Mutating a nanobody against an archaeal DUF3303 domain-containing protein

The target was a DUF3303 domain-containing protein from Archaea, possibly a single domain of it, with the sequence: MDMTLAFLVFYKIRALSNQEKEDAKREWEDFKAKLPSDMRIIGEYEHAWGSDYNGVFILETDNMSSFLSWWPKFRDLTRWYVTETRTITCTKA

The starting binder was a nanobody, numbered here sequentially along its chain: QVQLVESGGGLVQAGGSLRLSCAASGSISSNYAMGWYRQAPGKQRDFLAVILSRGLPFYADSVKGRFTISRDNAKNTAYLQMNSLKVEDTAVYYCAAMDEYYMEFDYWGQGTQVTVSS

The two are predicted to dock like this:
Amino acid sequence: MDMTLAFLVFYKIRALSNQEKEDAKREWEDFKAKLPSDMRIIGEYEHAWGSDYNGVFILETDNMSSFLSWWPKFRDLTRWYVTETRTITCTKA
Amino acid sequence: QVQLVESGGGLVQAGGSLRLSCAASGSISSNYAMGWYRQAPGKQRDFLAVILSRGLPFYADSVKGRFTISRDNAKNTAYLQMNSLKVEDTAVYYCAAMDEYYMEFDYWGQGTQVTVSS
């Protein structure tokens, strides 16, 4: 099945110092640079209003197994400041 | 509170077929994906297939075309139809359930042995 999947990853973060924000951003940018070639982050958005989540990013892939192997690495990287995630899995219209 | 019980494993000749079942007890079903993994001795657990709560299936490349995952939500049961079995498919097969929102496998079955003889 040649379906493009989209994962809408909503996240909450704890309060961070300015140094912690810089460290988290650097770690995330480095991690994104190593994203598997069959996966793409197509958007990253910060919360304006309407939910308790601090932001969301949208990840696309045709390969569910790549996402499933990637996800625990993402969580290990971010667990020190991301307190909760919620993922909505979609097919691309 | 959820238990997963695999069945249908056993010994089969190469080229043969086998159908695994995974029955879930408890309050699983509406938000959970169900999947199959396998583990041969001394190897890491390998992803095989997952079927989302809405019925969409996904496969690892190594089994695509030979294995088919399905589910019956009324019975809280997932199935793995395995065709054209090879000796390399010999492993313990595990059912797993994953909350689709958290993307973490909350529940694993005890495993069922599949042995493919030449």

All structures and binding outcomes below came from computation rather than experiment.

The first candidate changed M to V at position 103, in the binder's CDR3, and the predicted call was no difference. Valine kept methionine's contacts with target F67, W71 and T87 and its backbone hydrogen bond to W71. It no longer reached target F7, and binder Y102 lost its backbone bond to W71, but a shorter hydrophobic side chain apparently sufficed. The starting design remained the running best.

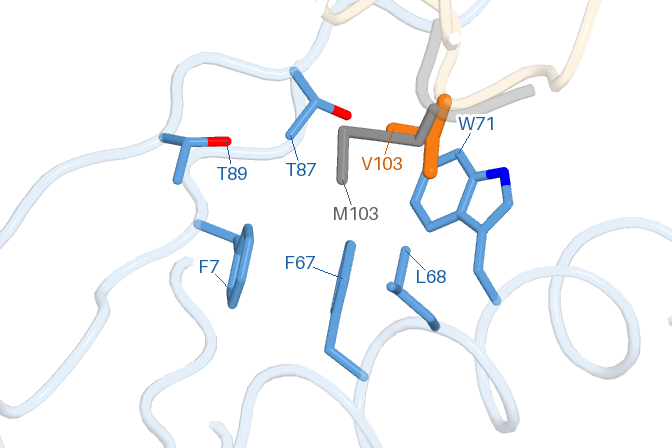
M to V at position 103, with the old side chain gray, the new one orange and target residues, including F7, F67 and W71, blue. Only one of the repeated predictions is pictured each time, with dashes for its possible hydrogen bonds; some don't hold up in repeat predictions, and the text doesn't count them.

The second candidate combined F to N at position 58, in CDR2, with Y to W at position 101, in CDR3, which weakened the predicted interaction. Binder F58 had rested against target L5 and M64, while binder Y101 lay along target R86 and hydrogen-bonded to T87, backbone to backbone. The variant could not be placed reliably, though polar asparagine seemed a poor partner for that hydrophobic patch.

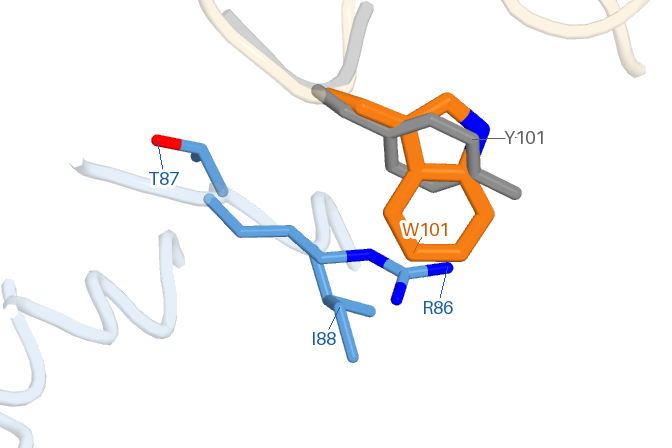
Y to W at position 101, beside target R86, T87 and I88.

What G in place of M at position 103 produced was weaker predicted binding. No dependable pose emerged. Glycine, unlike valine, offered no side chain to cover target F67 and W71, which probably accounted for the loss.

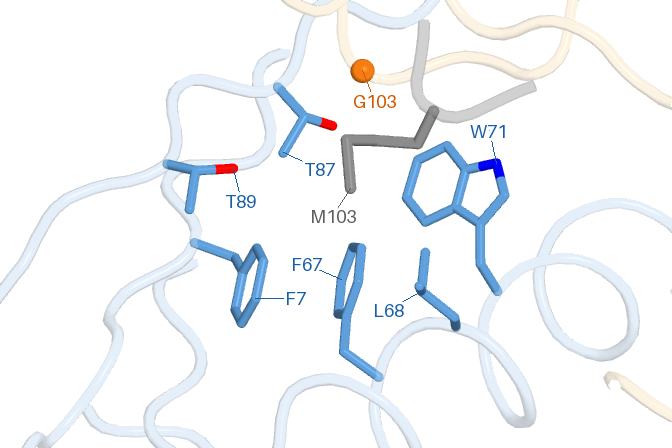
M to G at position 103, near target F7, F67 and W71.

For L to T at position 52, in CDR2, the prediction was worse binding. The leucine had made no stable contact with the target and the variant's pose was uncertain, so the contacts left this result unexplained.

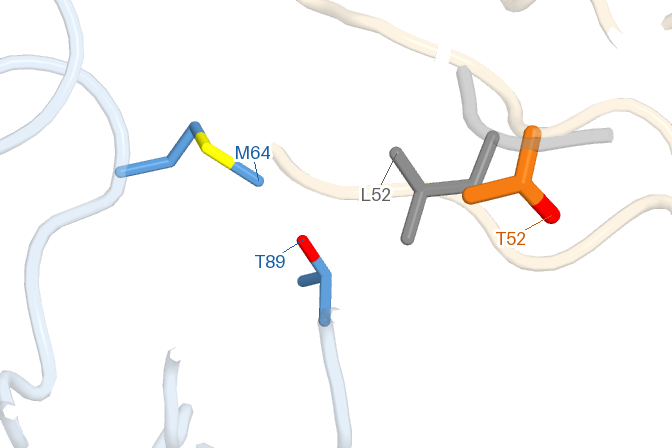
L to T at position 52, near target M64 and T89.

The fifth candidate, L to N at position 56 in CDR2, weakened the modelled interaction. Leucine had touched target M3, a hydrophobic contact that asparagine would presumably replace poorly, although no reliable pose was available to confirm this.

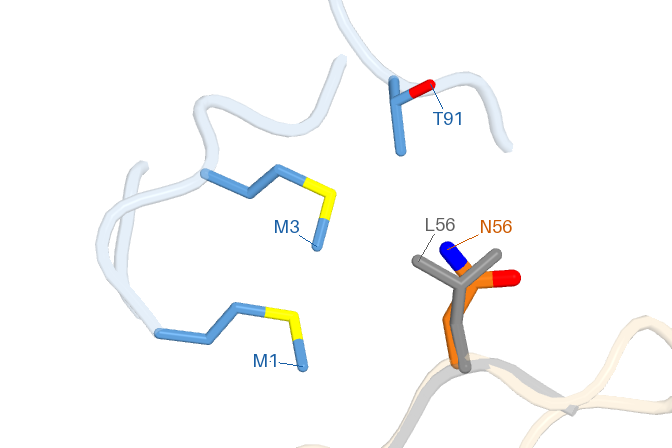
L to N at position 56, overlaid on the earlier pose, near target M1, M3 and T91.

Together, V to L at position 50 in CDR2 and E to V at position 100 in CDR3 produced essentially unaltered predicted binding. Binder V50 had only grazed target M64, as had binder E100 target T87, so little contact was at stake. The new pose was uncertain, and neither mutation was kept.

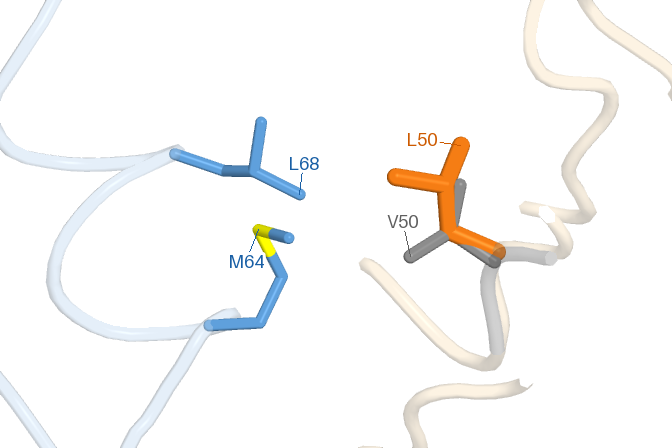
V to L at position 50, near target M64 and L68.

The seventh candidate paired F to Q at position 58 with M to L at position 103, and the computed call was worse. No pose could be trusted. Since leucine stayed hydrophobic, the polar glutamine facing target L5 and M64 was the likelier cause, but the two were not separated.

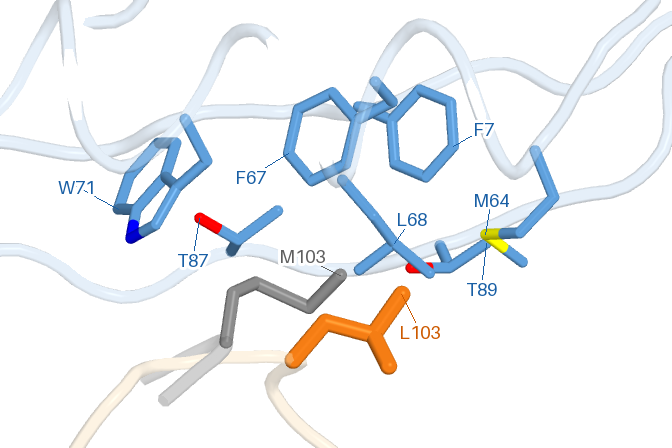
M to L at position 103, near target F7, F67 and W71.

The combination of F to R at position 58 and Y to Q at position 101 weakened the predicted interaction. It removed the aromatic rings that had met target L5 and M64 at one site and R86 at the other. Either loss could have mattered, and the variant had no clear placement.

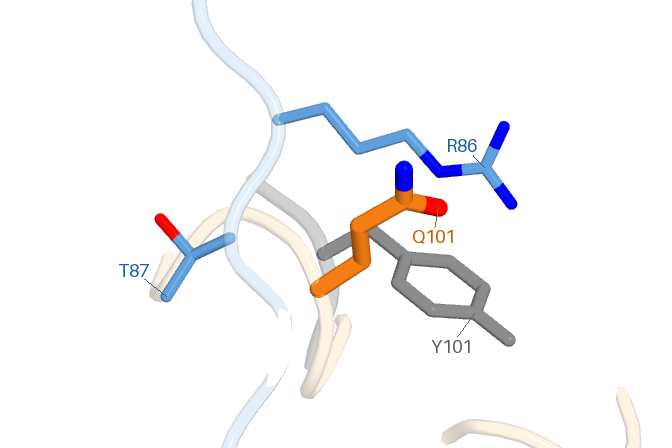
Y to Q at position 101, overlaid on the earlier pose, beside target R86 and T87.

What V to D at position 50 and F to Y at position 58 produced was weaker modelled binding. Both original residues had bordered target M64, where a charge or a hydroxyl might be costly to bury. The pose was unresolved, and the starting design was still the running best.

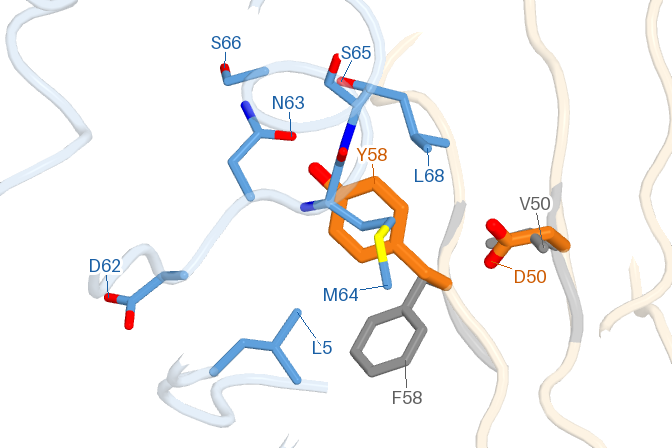
V to D at position 50 and F to Y at position 58, overlaid on the earlier pose, near target L5, M64 and L68.

For Y to G at position 102, in CDR3, the prediction was better binding, and this candidate became the running best. Tyrosine had engaged target W71 only through a backbone hydrogen bond, which glycine preserved, while binder M103 lost its own bond to W71. The contacts did not explain the gain, though glycine may have let the loop settle more comfortably.

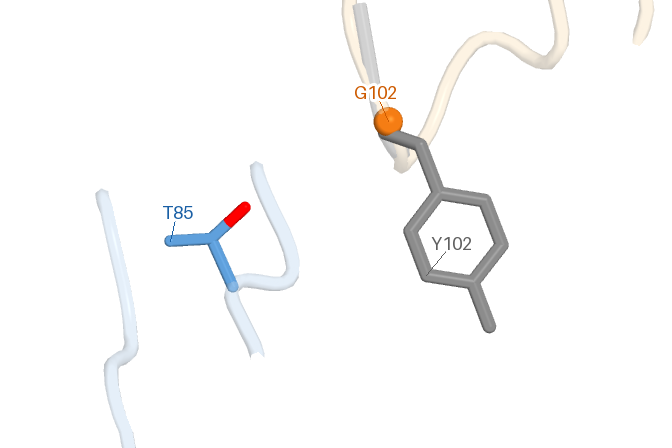
Y to G at position 102, near target T85.

The eleventh candidate, with F to T at position 58 and Y to W at position 101, greatly weakened the predicted interaction. In the running best, binder Y101 hydrogen-bonded to target R86 besides lying against it and pairing with the T87 backbone. Tryptophan might have fitted this site badly, and threonine offered less surface to target L5 and M64, but no firm pose distinguished the explanations.

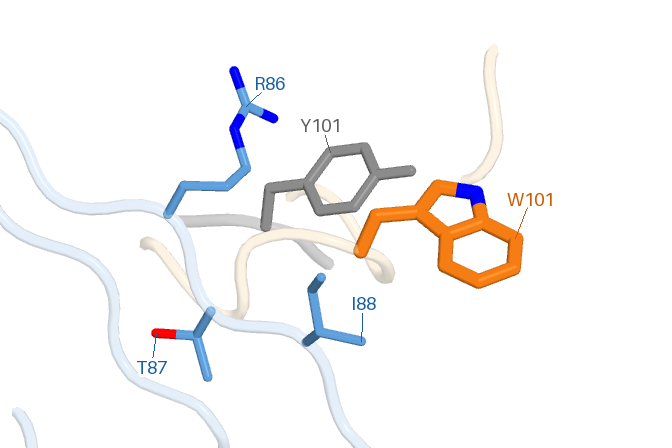
Y to W at position 101, beside target R86, T87 and I88.

Introducing P to T at position 57, in CDR2, with Y to F at position 101 produced much weaker predicted binding and an uncertain pose. Phenylalanine lacked the hydroxyl that may have bonded to target R86. Binder P57 had no persistent target contact but could have shaped its loop, so either mutation might have been responsible.

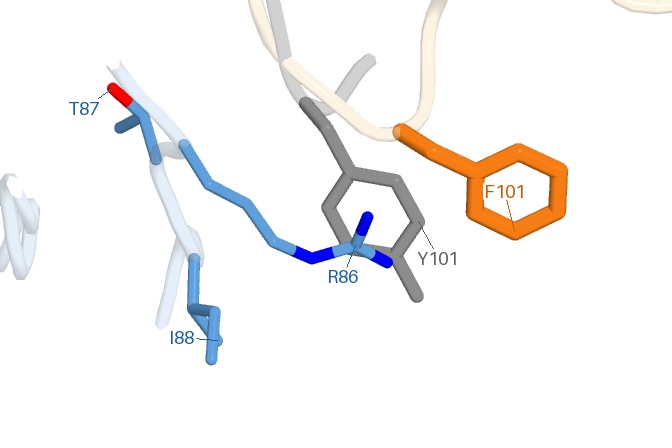
Y to F at position 101, beside target R86, T87 and I88.

The thirteenth candidate joined L to F at position 52 with M to Y at position 103; the computed call was better, and it became the running best. Phenylalanine reached target M64, which leucine had not. Tyrosine kept methionine's contacts with target F7, F67, W71 and T87, added L68, restored the backbone bond to W71 and hydrogen-bonded to T89. Binder Y101 also gained target I88. The larger rings probably covered the hydrophobic surface more fully, although neither could be credited alone.

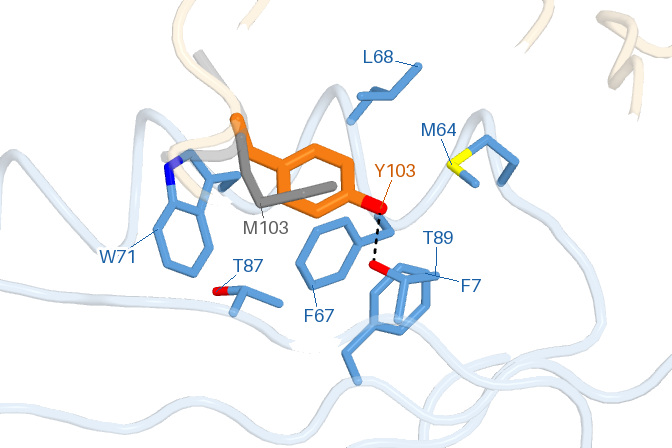
M to Y at position 103, among target F7, F67, L68, W71 and T89.

Changing G to S at position 102 and Y to S at position 103 weakened the modelled interaction. Both backbone bonds to target W71 survived, but binder S103 lost target F7, L68 and T89. It gained a hydrogen bond to T87, and smaller contacts shifted elsewhere, evidently without compensating. Backbone bonds alone thus seemed unable to make up for the missing ring.

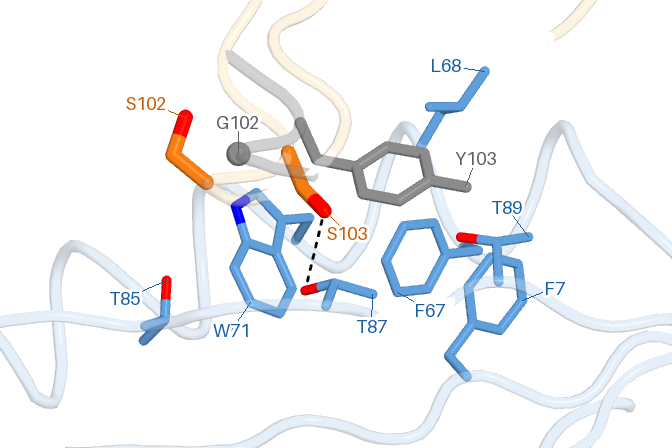
G to S at position 102 and Y to S at position 103, near target F67, W71 and T87.

What V to L at position 50 produced on its own was tighter predicted binding, making it the running best. Valine had merely brushed target M64 and L68, whereas the longer leucine sat properly against M64, apparently outweighing a lost contact between binder M98 and target L68. Its earlier neutral result had come in a different background and alongside a second mutation.

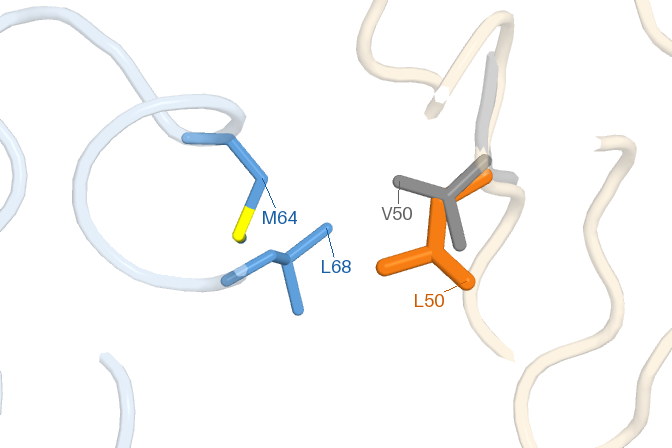
V to L at position 50, near target M64 and L68.

For F to M at position 52 with E to I at position 104, in CDR3, the prediction was far worse binding. Binder F52 had contacted target M64 and T89, and binder E104 had formed a salt bridge with target R79. Isoleucine could not supply that charge, and methionine lacked the ring, but without a credible pose their shares remained unknown.

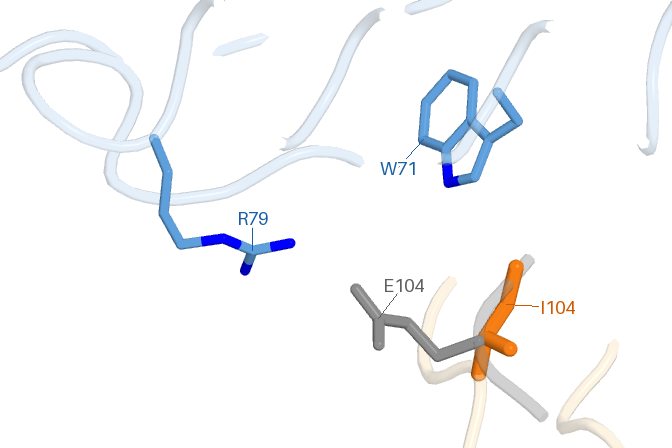
E to I at position 104, overlaid on the earlier pose, near target W71 and R79.

The seventeenth candidate, L to N at position 56 again, left the predicted interaction about the same and was not kept. Neither residue held a lasting target contact. The mutation's earlier cost therefore seemed to depend on the leucine touching target M3, which it no longer did.

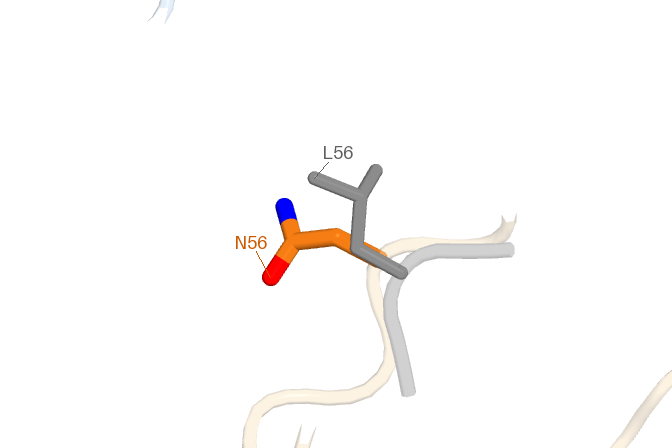
L to N at position 56, with no target residue close enough to be drawn.

Changing Y to P at position 103 produced much weaker modelled binding. Proline, which has no backbone NH, still touched target F67, W71 and T87 but lost F7, L68 and the hydrogen bonds to W71 and T89. The backbone bonds of binder Y101 and G102 vanished too, suggesting a distorted loop, despite new contacts between binder E104 and target W71.

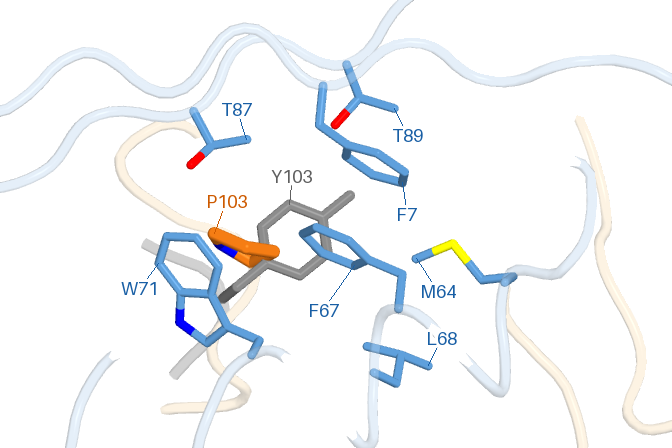
Y to P at position 103, near target F7, F67, W71 and T89.

The nineteenth candidate combined F to V at position 58 with Y to K at position 103, and the predicted call was far worse. The binder adopted a different pose, with V58 against target M64, S65 and L68. Lysine left the aromatic pocket and lay beside target R86, where the like charges probably repelled.

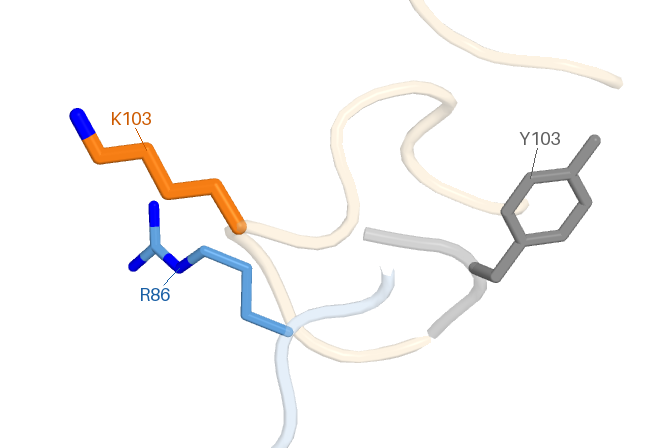
Y to K at position 103, with the old binder overlaid on the new pose, beside target R86.

The best design overall was the fifteenth candidate, carrying V to L at position 50, L to F at position 52, Y to G at position 102 and M to Y at position 103. Its predicted binding was far better than the starting design's, with moderate confidence in the interface. Its sequence was: QVQLVESGGGLVQAGGSLRLSCAASGSISSNYAMGWYRQAPGKQRDFLALIFSRGLPFYADSVKGRFTISRDNAKNTAYLQMNSLKVEDTAVYYCAAMDEYGYEFDYWGQGTQVTVSS

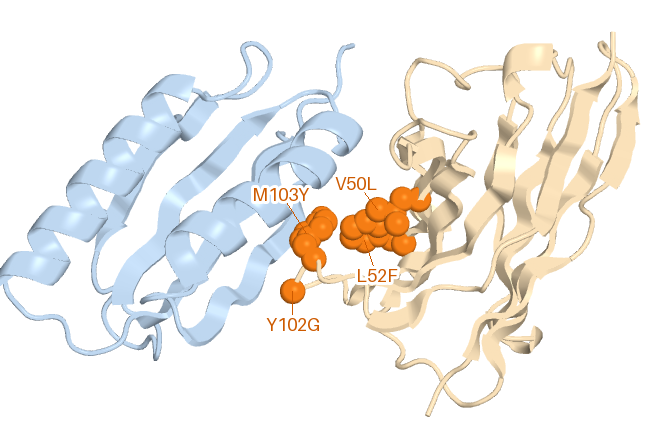
The whole final complex, with the target pale blue, the binder pale orange and the mutated side chains as orange spheres.

The predictions favored hydrophobic coverage of the target's helical face, with binder L50, F52 and F58 around target M64, and framework F47 against target S65 and L68. In CDR3 they favored Y101 along the target strand from R86 to I88, glycine at position 102, and an acidic E104 opposite target R79. At position 103 they favored a tyrosine that filled the pocket of target F7, F67, L68 and W71 while hydrogen-bonding to T89.

They disfavored glycine or proline at position 103 and, less certainly, serine or lysine there, or aspartate at position 50. Every candidate that replaced binder F58 or Y101 was predicted to bind worse, although each carried a second mutation, so the results supported keeping both rings without isolating the worth of either.